Q: A phenylalanine sits in a loop of this target, a DUF1462 family protein from Thermicanus. How does the 68-residue starting minibinder meet it?

The target is: MKPLEIIVIGSENYCATCIGAPSSRETASWLQSALSRRYDPSQFFVRYIDMDSVSGEEGISFLKDIEGDPFYPVIVIGGRVVSEGPPSLKGLYQELEQVGLKAKQKTSLAGG

The starting binder is: SFSEADRRRLRRIFRGRPLQAQLYLLVMMLERKGIEPSEAKHRRIRRFMREHPGQPAETAEAVVRILN

Here is the predicted structure of the unmutated complex.
């Protein structure tokens, strides 16, 4: 089984949280839950990169193709930036299904 | 399309806050209006915002122009 890695890149010192917006870390957590409703969790894994930590060095590589300062959260699928700023689930579904993720069948929990 | 009230809200979004917060509020406004820009339009808007900080009226009109 080869789960798709979905990378969410954020900075906890970015000012979006000052207006009550979710942090990028909260967005990554929410995204894991939201995508699990549509896709079996065996197919994907959400990983958060904090640009304010040592792991931020890896994030620099992904962000090099962005013109100017990033709009966090930045979402990377297959090494490619697919989203900057608040994510659209509809747009992410399209990206994920283009790389082969399969939406759940509505049967396993229907009796439940 | 964008009403006078929409244009006033856009100007308010682009005033007095960091660019990150401006984009968040813009996206939320567009979502409530049922507007989902193409990636190309979204990129043009982000670029204009980065290049014209502190220009709320000009940025509001650029958004209207790009999304028309």
């Amino acid at each position: 089984m080869k789960p798709l890695e979905i990378i969410v890149i954020g900075s906890e010192n970015y000012c979006a949280t000052c207006i009550g917006a979710p942090s990028s870390r909260e967005t990554a957590s929410w995204l894991q839950s939201a995508l699990s409703r549509r896709y079996d969790p065996s197919q994907f894994f959400v990983r958060y990169i904090d640009m304010d930590s040592v792991s931020g060095e890896e994030g620099i590589s992904f962000l090099k193709d962005i013109e100017g300062d990033p709009f966090y959260p930045v979402i990377v699928i297959g090494g490619r930036v697919v989203s900057e700023g608040p994510p659209s689930l509809k747009g992410l579904y399209q990206e994920l299904e283009q790389v082969g993720l399969k939406a759940k069948q509505k049967t396993s929990l229907a009796g439940g | 399309s964008f009403s006078e009230a929409d244009r006033r809200r856009l100007r308010r979004i682009f005033r007095g806050r960091p660019l990150q917060a401006q984009l968040y509020l813009l996206v939320m406004m567009l979502e409530r209006k049922g507007i989902e820009p193409s990636e190309a339009k979204h990129r043009r808007i982000r670029r204009f915002m980065r290049e014209h900080p502190g220009q709320p009226a000009e940025t509001a009109e650029a958004v209207v122009r790009i999304l028309n």

A: That residue, target Phe71, lies against the binder's second and third helices. The structures and binding effects described here are all computed, not measured. Each variant builds on the current lead, initially the starting design.

Q: What happens with binder Leu23 to Met and Arg47 to Ile?

A: Leu23, in helix 2, rests on target Phe71; Arg47, in helix 3, grazes target Glu67. Predicted binding is weaker. No reliable binding arrangement emerges, so the cause is unclear.

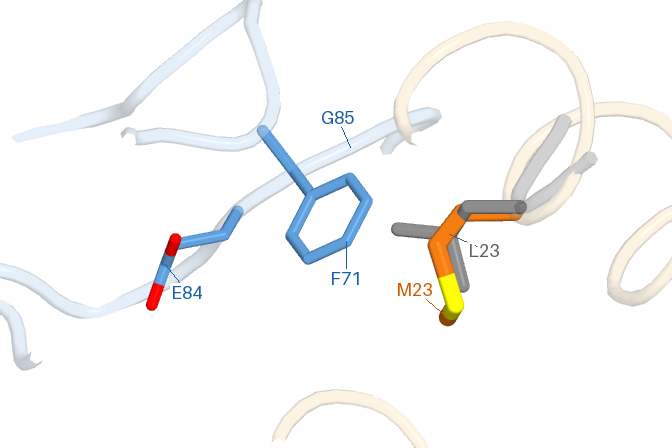
Leu23 to Met overlaid on the lead's pose near target Phe71, Glu84 and Gly85, with the old side chain gray, the new orange and target residues blue. Throughout, dashed lines are the polar contacts of just the one model drawn; some don't hold up in repeat predictions, and the text doesn't count them.

Q: And binder Tyr24 to Ile with Arg47 to Tyr?

A: Tyr24, in helix 2, covers target Ala21, Pro22 and Pro86, while Arg47 brushes target Glu67. The pair is computed to be unfavorable, with uncertain placement. Aromatic rings pack well against prolines, which isoleucine may fail to reproduce.

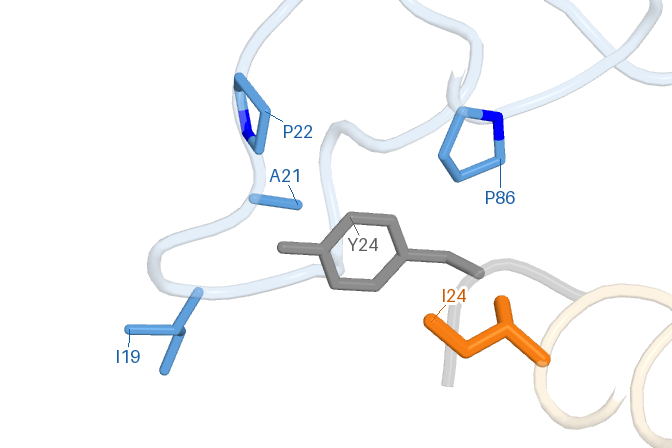
Tyr24 to Ile beside target Ile19, Ala21, Pro22 and Pro86.

Q: What if binder Met28 to Phe accompanies Arg47 to Tyr?

A: Met28, in helix 2, has no consistent target partner, and Arg47 only skims target Glu67. Predicted affinity decreases, and no dependable contacts explain why. Losing Arg47 could contribute, but it has not changed alone.

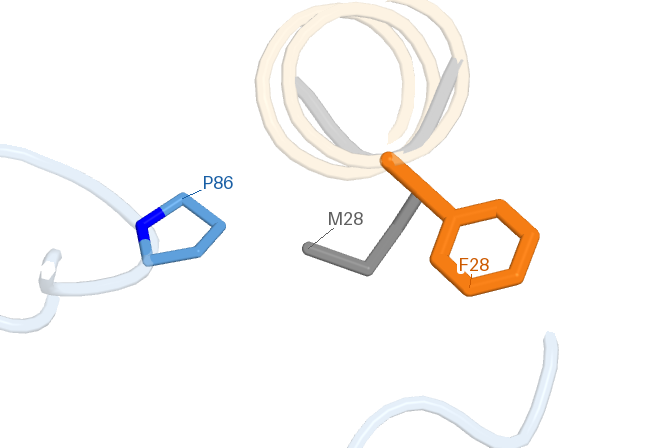
Met28 to Phe overlaid on the lead's pose near target Pro86.

Q: How about binder Pro18 to Asp with Leu23 to Met?

A: Pro18, in a loop, touches target Cys15, and Leu23 meets target Phe71. This is predicted to be harmful. The pose is unresolved; a charge beside the cysteine or a more flexible chain against the ring might be responsible.

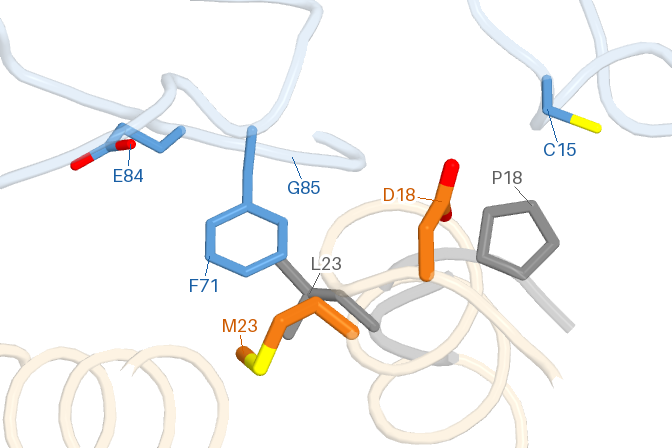
Pro18 to Asp and Leu23 to Met overlaid on the lead's pose near target Cys15 and Phe71.

Q: What about binder Gln20 to Asn and Leu23 to Tyr?

A: Both helix 2 residues contact target Phe71. Gln20 also touches target Tyr14 and hydrogen-bonds to the backbone of target Tyr72. Predicted binding is much stronger, and this becomes the current lead.

Asn20 keeps those contacts and adds a hydrogen bond to the backbone of target Pro70. Tyr23 spans target Phe71, Gly85 and Pro86, and binder Met28 now reaches that proline too. Broader packing and extra backbone bonding may both contribute.

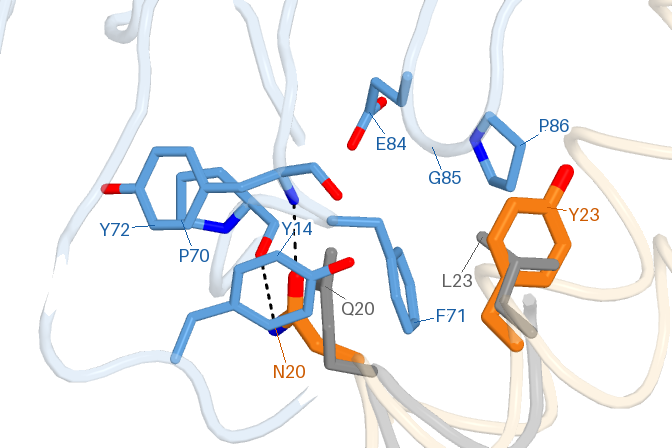
Gln20 to Asn and Leu23 to Tyr among target Tyr14, Pro70, Phe71, Tyr72, Gly85 and Pro86.

Q: From there, what do binder Ala21 to Asp and Tyr23 to Ser do?

A: Binder Ala21, in helix 2, lightly touches target Ile19; Tyr23 covers target Phe71, Gly85 and Pro86. The combination is predicted to be severely damaging, leaving no trustworthy pose. Serine probably forfeits the ring's packing, while aspartate brings charge near a hydrophobic residue.

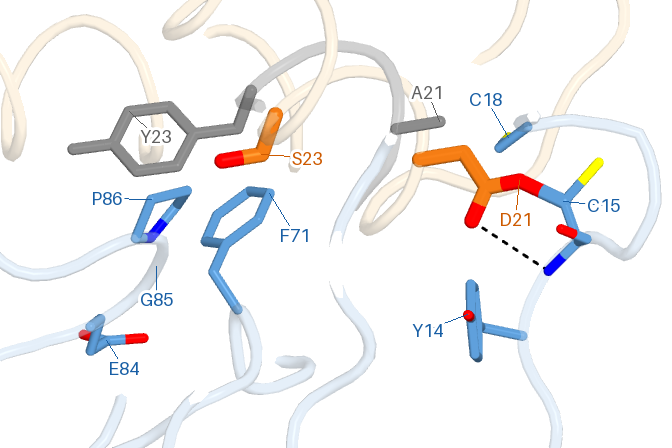
Ala21 to Asp and Tyr23 to Ser with target Tyr14, Cys15, Cys18, Phe71 and Pro86.

Q: And binder Leu19 to Trp with Arg46 to Asn?

A: Leu19 in helix 2 and Arg46 in helix 3 both lean on target Phe71, and Arg46 forms a salt bridge with target Glu84. Predicted affinity decreases sharply. Placement is uncertain, but asparagine cannot supply the charge, and tryptophan may crowd the site.

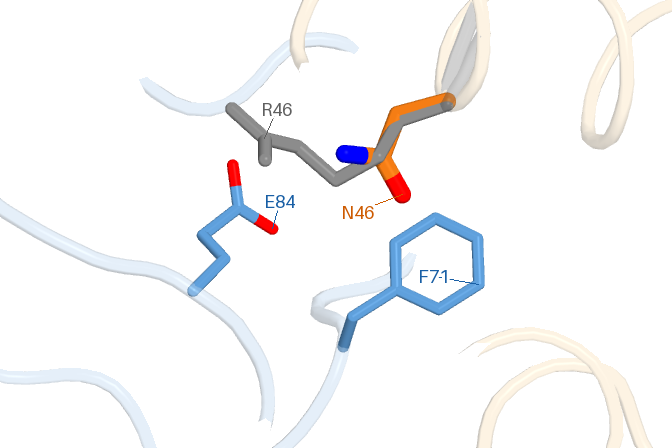
Arg46 to Asn overlaid on the lead's pose near target Phe71 and Glu84.

Q: What follows from binder Leu25 to Ala and Arg50 to Leu?

A: Leu25, in helix 2, contacts target Ile19. From helix 3, Arg50 touches target Glu67, Gly68 and Phe71, hydrogen-bonds to the backbone of target Glu67 and Asp69, and pairs with the charge of target Glu84. The variant is computed to be highly unfavorable.

Ala25 has no lasting contact, and Leu50 retains only packing against target Gly68 and Phe71. Binder Tyr23 also loses target Pro86, and binder Tyr24 loses target Ile19. Both missing polar bonds and looser packing plausibly matter.

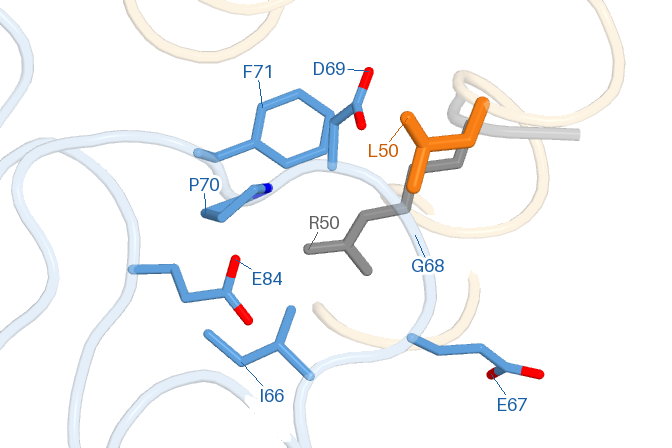
Arg50 to Leu beside target Glu67, Gly68, Asp69, Phe71 and Glu84.

Q: How do binder Tyr23 to Phe and Arg50 to Glu fare?

A: Tyr23 lies across target Phe71, Gly85 and Pro86; Arg50 engages the target's Glu67 loop and Glu84. Predicted binding is far weaker, without a settled pose. Glutamate is probably repelled by this acidic patch, though the missing tyrosine hydroxyl cannot be judged separately.

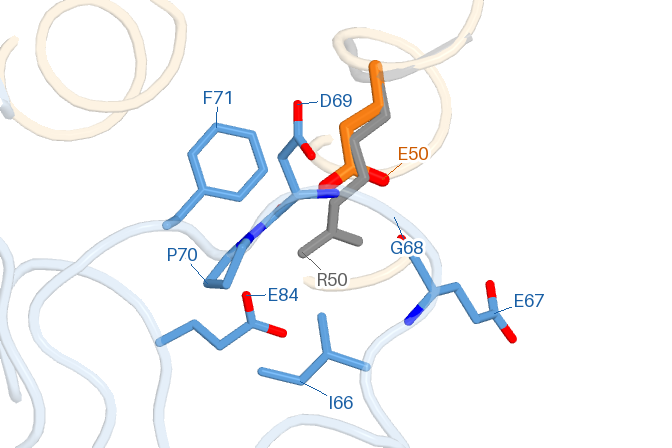
Arg50 to Glu overlaid on the lead's pose near target Glu67, Asp69, Phe71 and Glu84.

Q: What about binder Tyr23 to Thr with Arg46 to Lys?

A: Both original residues touch target Phe71, with Tyr23 extending to target Gly85 and Pro86 and Arg46 bridging to target Glu84. These replacements are predicted to be very harmful. New contacts are uncertain, but threonine likely covers too little surface, and lysine keeps the charge without arginine's flat end group.

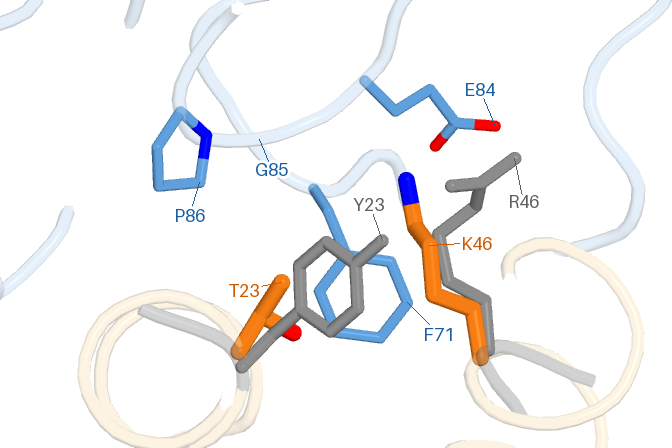
Tyr23 to Thr and Arg46 to Lys overlaid on the lead's pose near target Phe71, Glu84, Gly85 and Pro86.

Q: And binder Asn20 to Gln with Arg50 to His?

A: Asn20 touches target Tyr14 and Phe71 and bonds to the target backbone at Pro70 and Tyr72. Arg50 holds the target's Glu67 loop and Glu84. The pair is predicted to be advantageous and becomes the current lead.

Gln20 preserves the asparagine's contacts. His50 keeps the backbone bonds to target Glu67 and Asp69 and nestles against target Gly68, Asp69 and Phe71. That position's salt bridge disappears, as does binder Tyr23's contact with target Pro86. Histidine may fit the loop more snugly, but glutamine could share the credit.

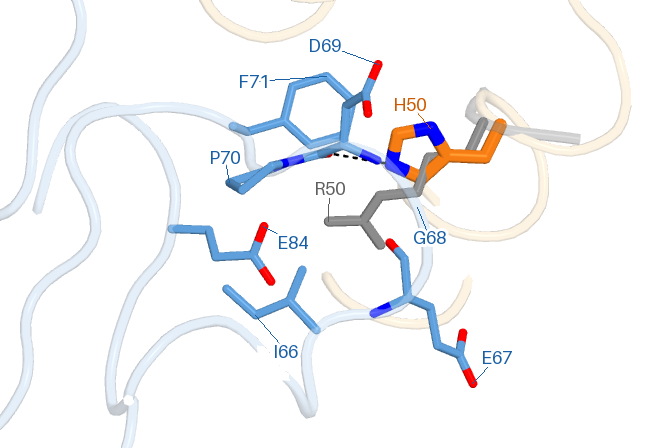
Arg50 to His beside target Glu67, Gly68, Asp69, Phe71 and Glu84.

Q: What happens with binder Leu19 to Trp and Ala21 to Gln?

A: Leu19 meets target Phe71, and binder Ala21 sits against target Ile19. Predicted affinity decreases greatly, and the binder has no clear placement. Both replacements add bulk where room may be scarce.

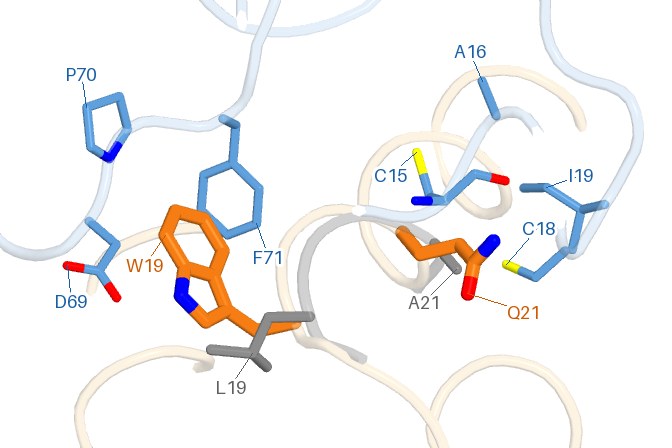
Leu19 to Trp and Ala21 to Gln overlaid on the lead's pose near target Cys15, Ile19, Pro70 and Phe71.

Q: How about binder Ala21 to Ile with Arg46 to Ala?

A: Binder Ala21 contacts target Ile19, while Arg46 engages target Phe71 and Glu84. This is computed to be strongly unfavorable. With no dependable pose, crowding by isoleucine and removal of the salt bridge are both possible causes.

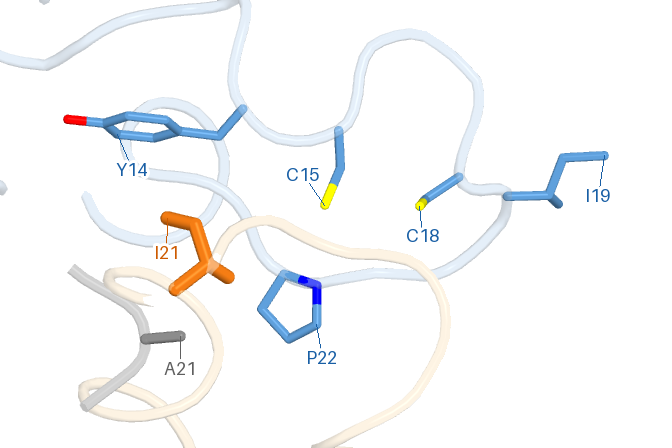
Ala21 to Ile among target Tyr14, Cys15, Cys18, Ile19 and Pro22.

Q: And binder Leu19 to Ser with Tyr24 to Lys?

A: Leu19 rests on target Phe71; Tyr24 covers target Ile19, Ala21, Pro22 and Pro86. Predicted binding is much weaker. The arrangement is unresolved, but polar side chains probably suit these nonpolar surfaces poorly.

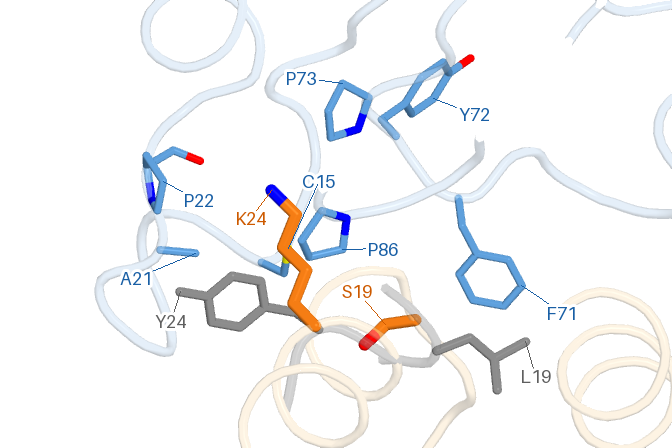
Leu19 to Ser and Tyr24 to Lys overlaid on the lead's pose near target Ala21, Pro22, Phe71 and Pro86.

Q: What do binder Glu36 to Ala and Met49 to Val do?

A: Glu36, in a loop, forms a salt bridge with target Lys90, and Met49, in helix 3, touches target Phe71. The variant is predicted to be highly damaging, with no reliable pose. Alanine removes the charge, and valine may be too short to reach the ring.

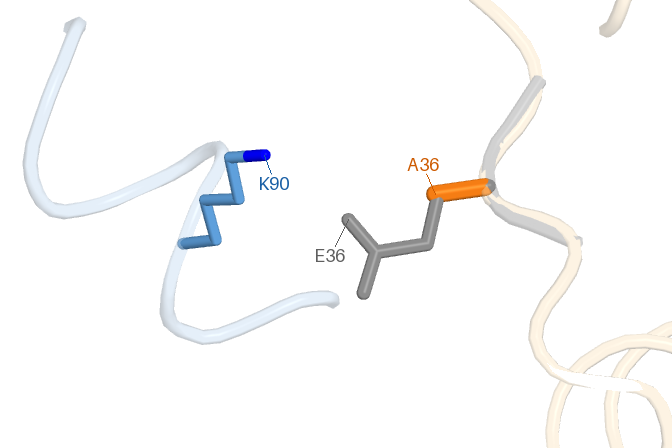
Glu36 to Ala overlaid on the lead's pose near target Lys90.

Q: What about binder Arg9 to Glu and Pro53 to Ala?

A: Neither Arg9, in helix 1, nor Pro53, in a loop, consistently touches the target. Predicted affinity increases, making this the current lead. The new residues also lack steady target contacts, and binder His50 loses its backbone bond to target Glu67, so the contacts do not explain the gain.

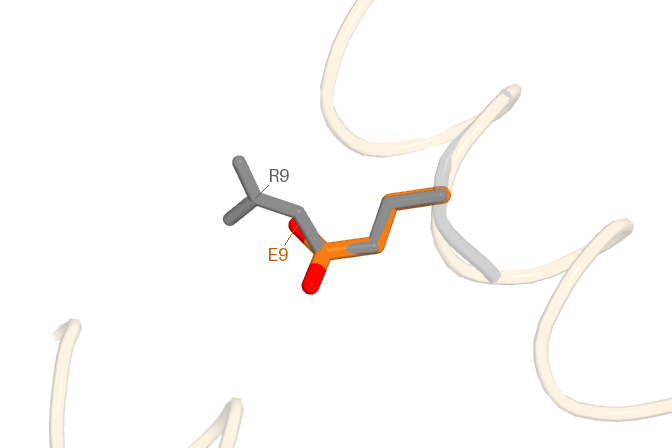
Arg9 to Glu, with no target residue close enough to be drawn.

Q: Which design is best overall?

A: That one, with predicted binding far stronger than at the start and a confidently modelled interface. It carries Arg9 to Glu, Leu23 to Tyr, Arg50 to His and Pro53 to Ala, with Gln20 restored.

Its sequence is: SFSEADRRELRRIFRGRPLQAQYYLLVMMLERKGIEPSEAKHRRIRRFMHEHAGQPAETAEAVVRILN

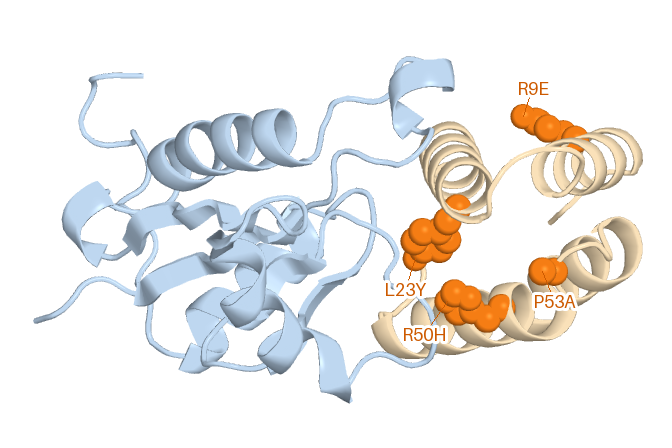
The final complex, with the target pale blue, the binder pale orange and side chains that differ from the start as orange spheres.

Q: So what does this target want from a binder?

A: The predictions favor surrounding target Phe71 with binder Leu19, Gln20, Tyr23, Arg46, Met49 and His50. They favor an amide at binder position 20 and a hydrogen-bond donor at 50 for the target's loop backbone, tyrosines at 23 and 24 for broad packing, and a small residue at 21. Nonpolar binder Leu25 covers target Ile19, while binder Val27 and Met28 cover target Pro86. Binder Arg46, Arg47 and Glu36 complement the charges of target Glu84, Glu67 and Lys90, respectively.

Because the replacements come in pairs, these individual preferences remain inferences. On the binder, the predictions discourage extra bulk at 19 or 21, losing the rings at 23 or 24, replacing Arg46, putting leucine or glutamate at 50, and shortening Glu36 and Met49 together.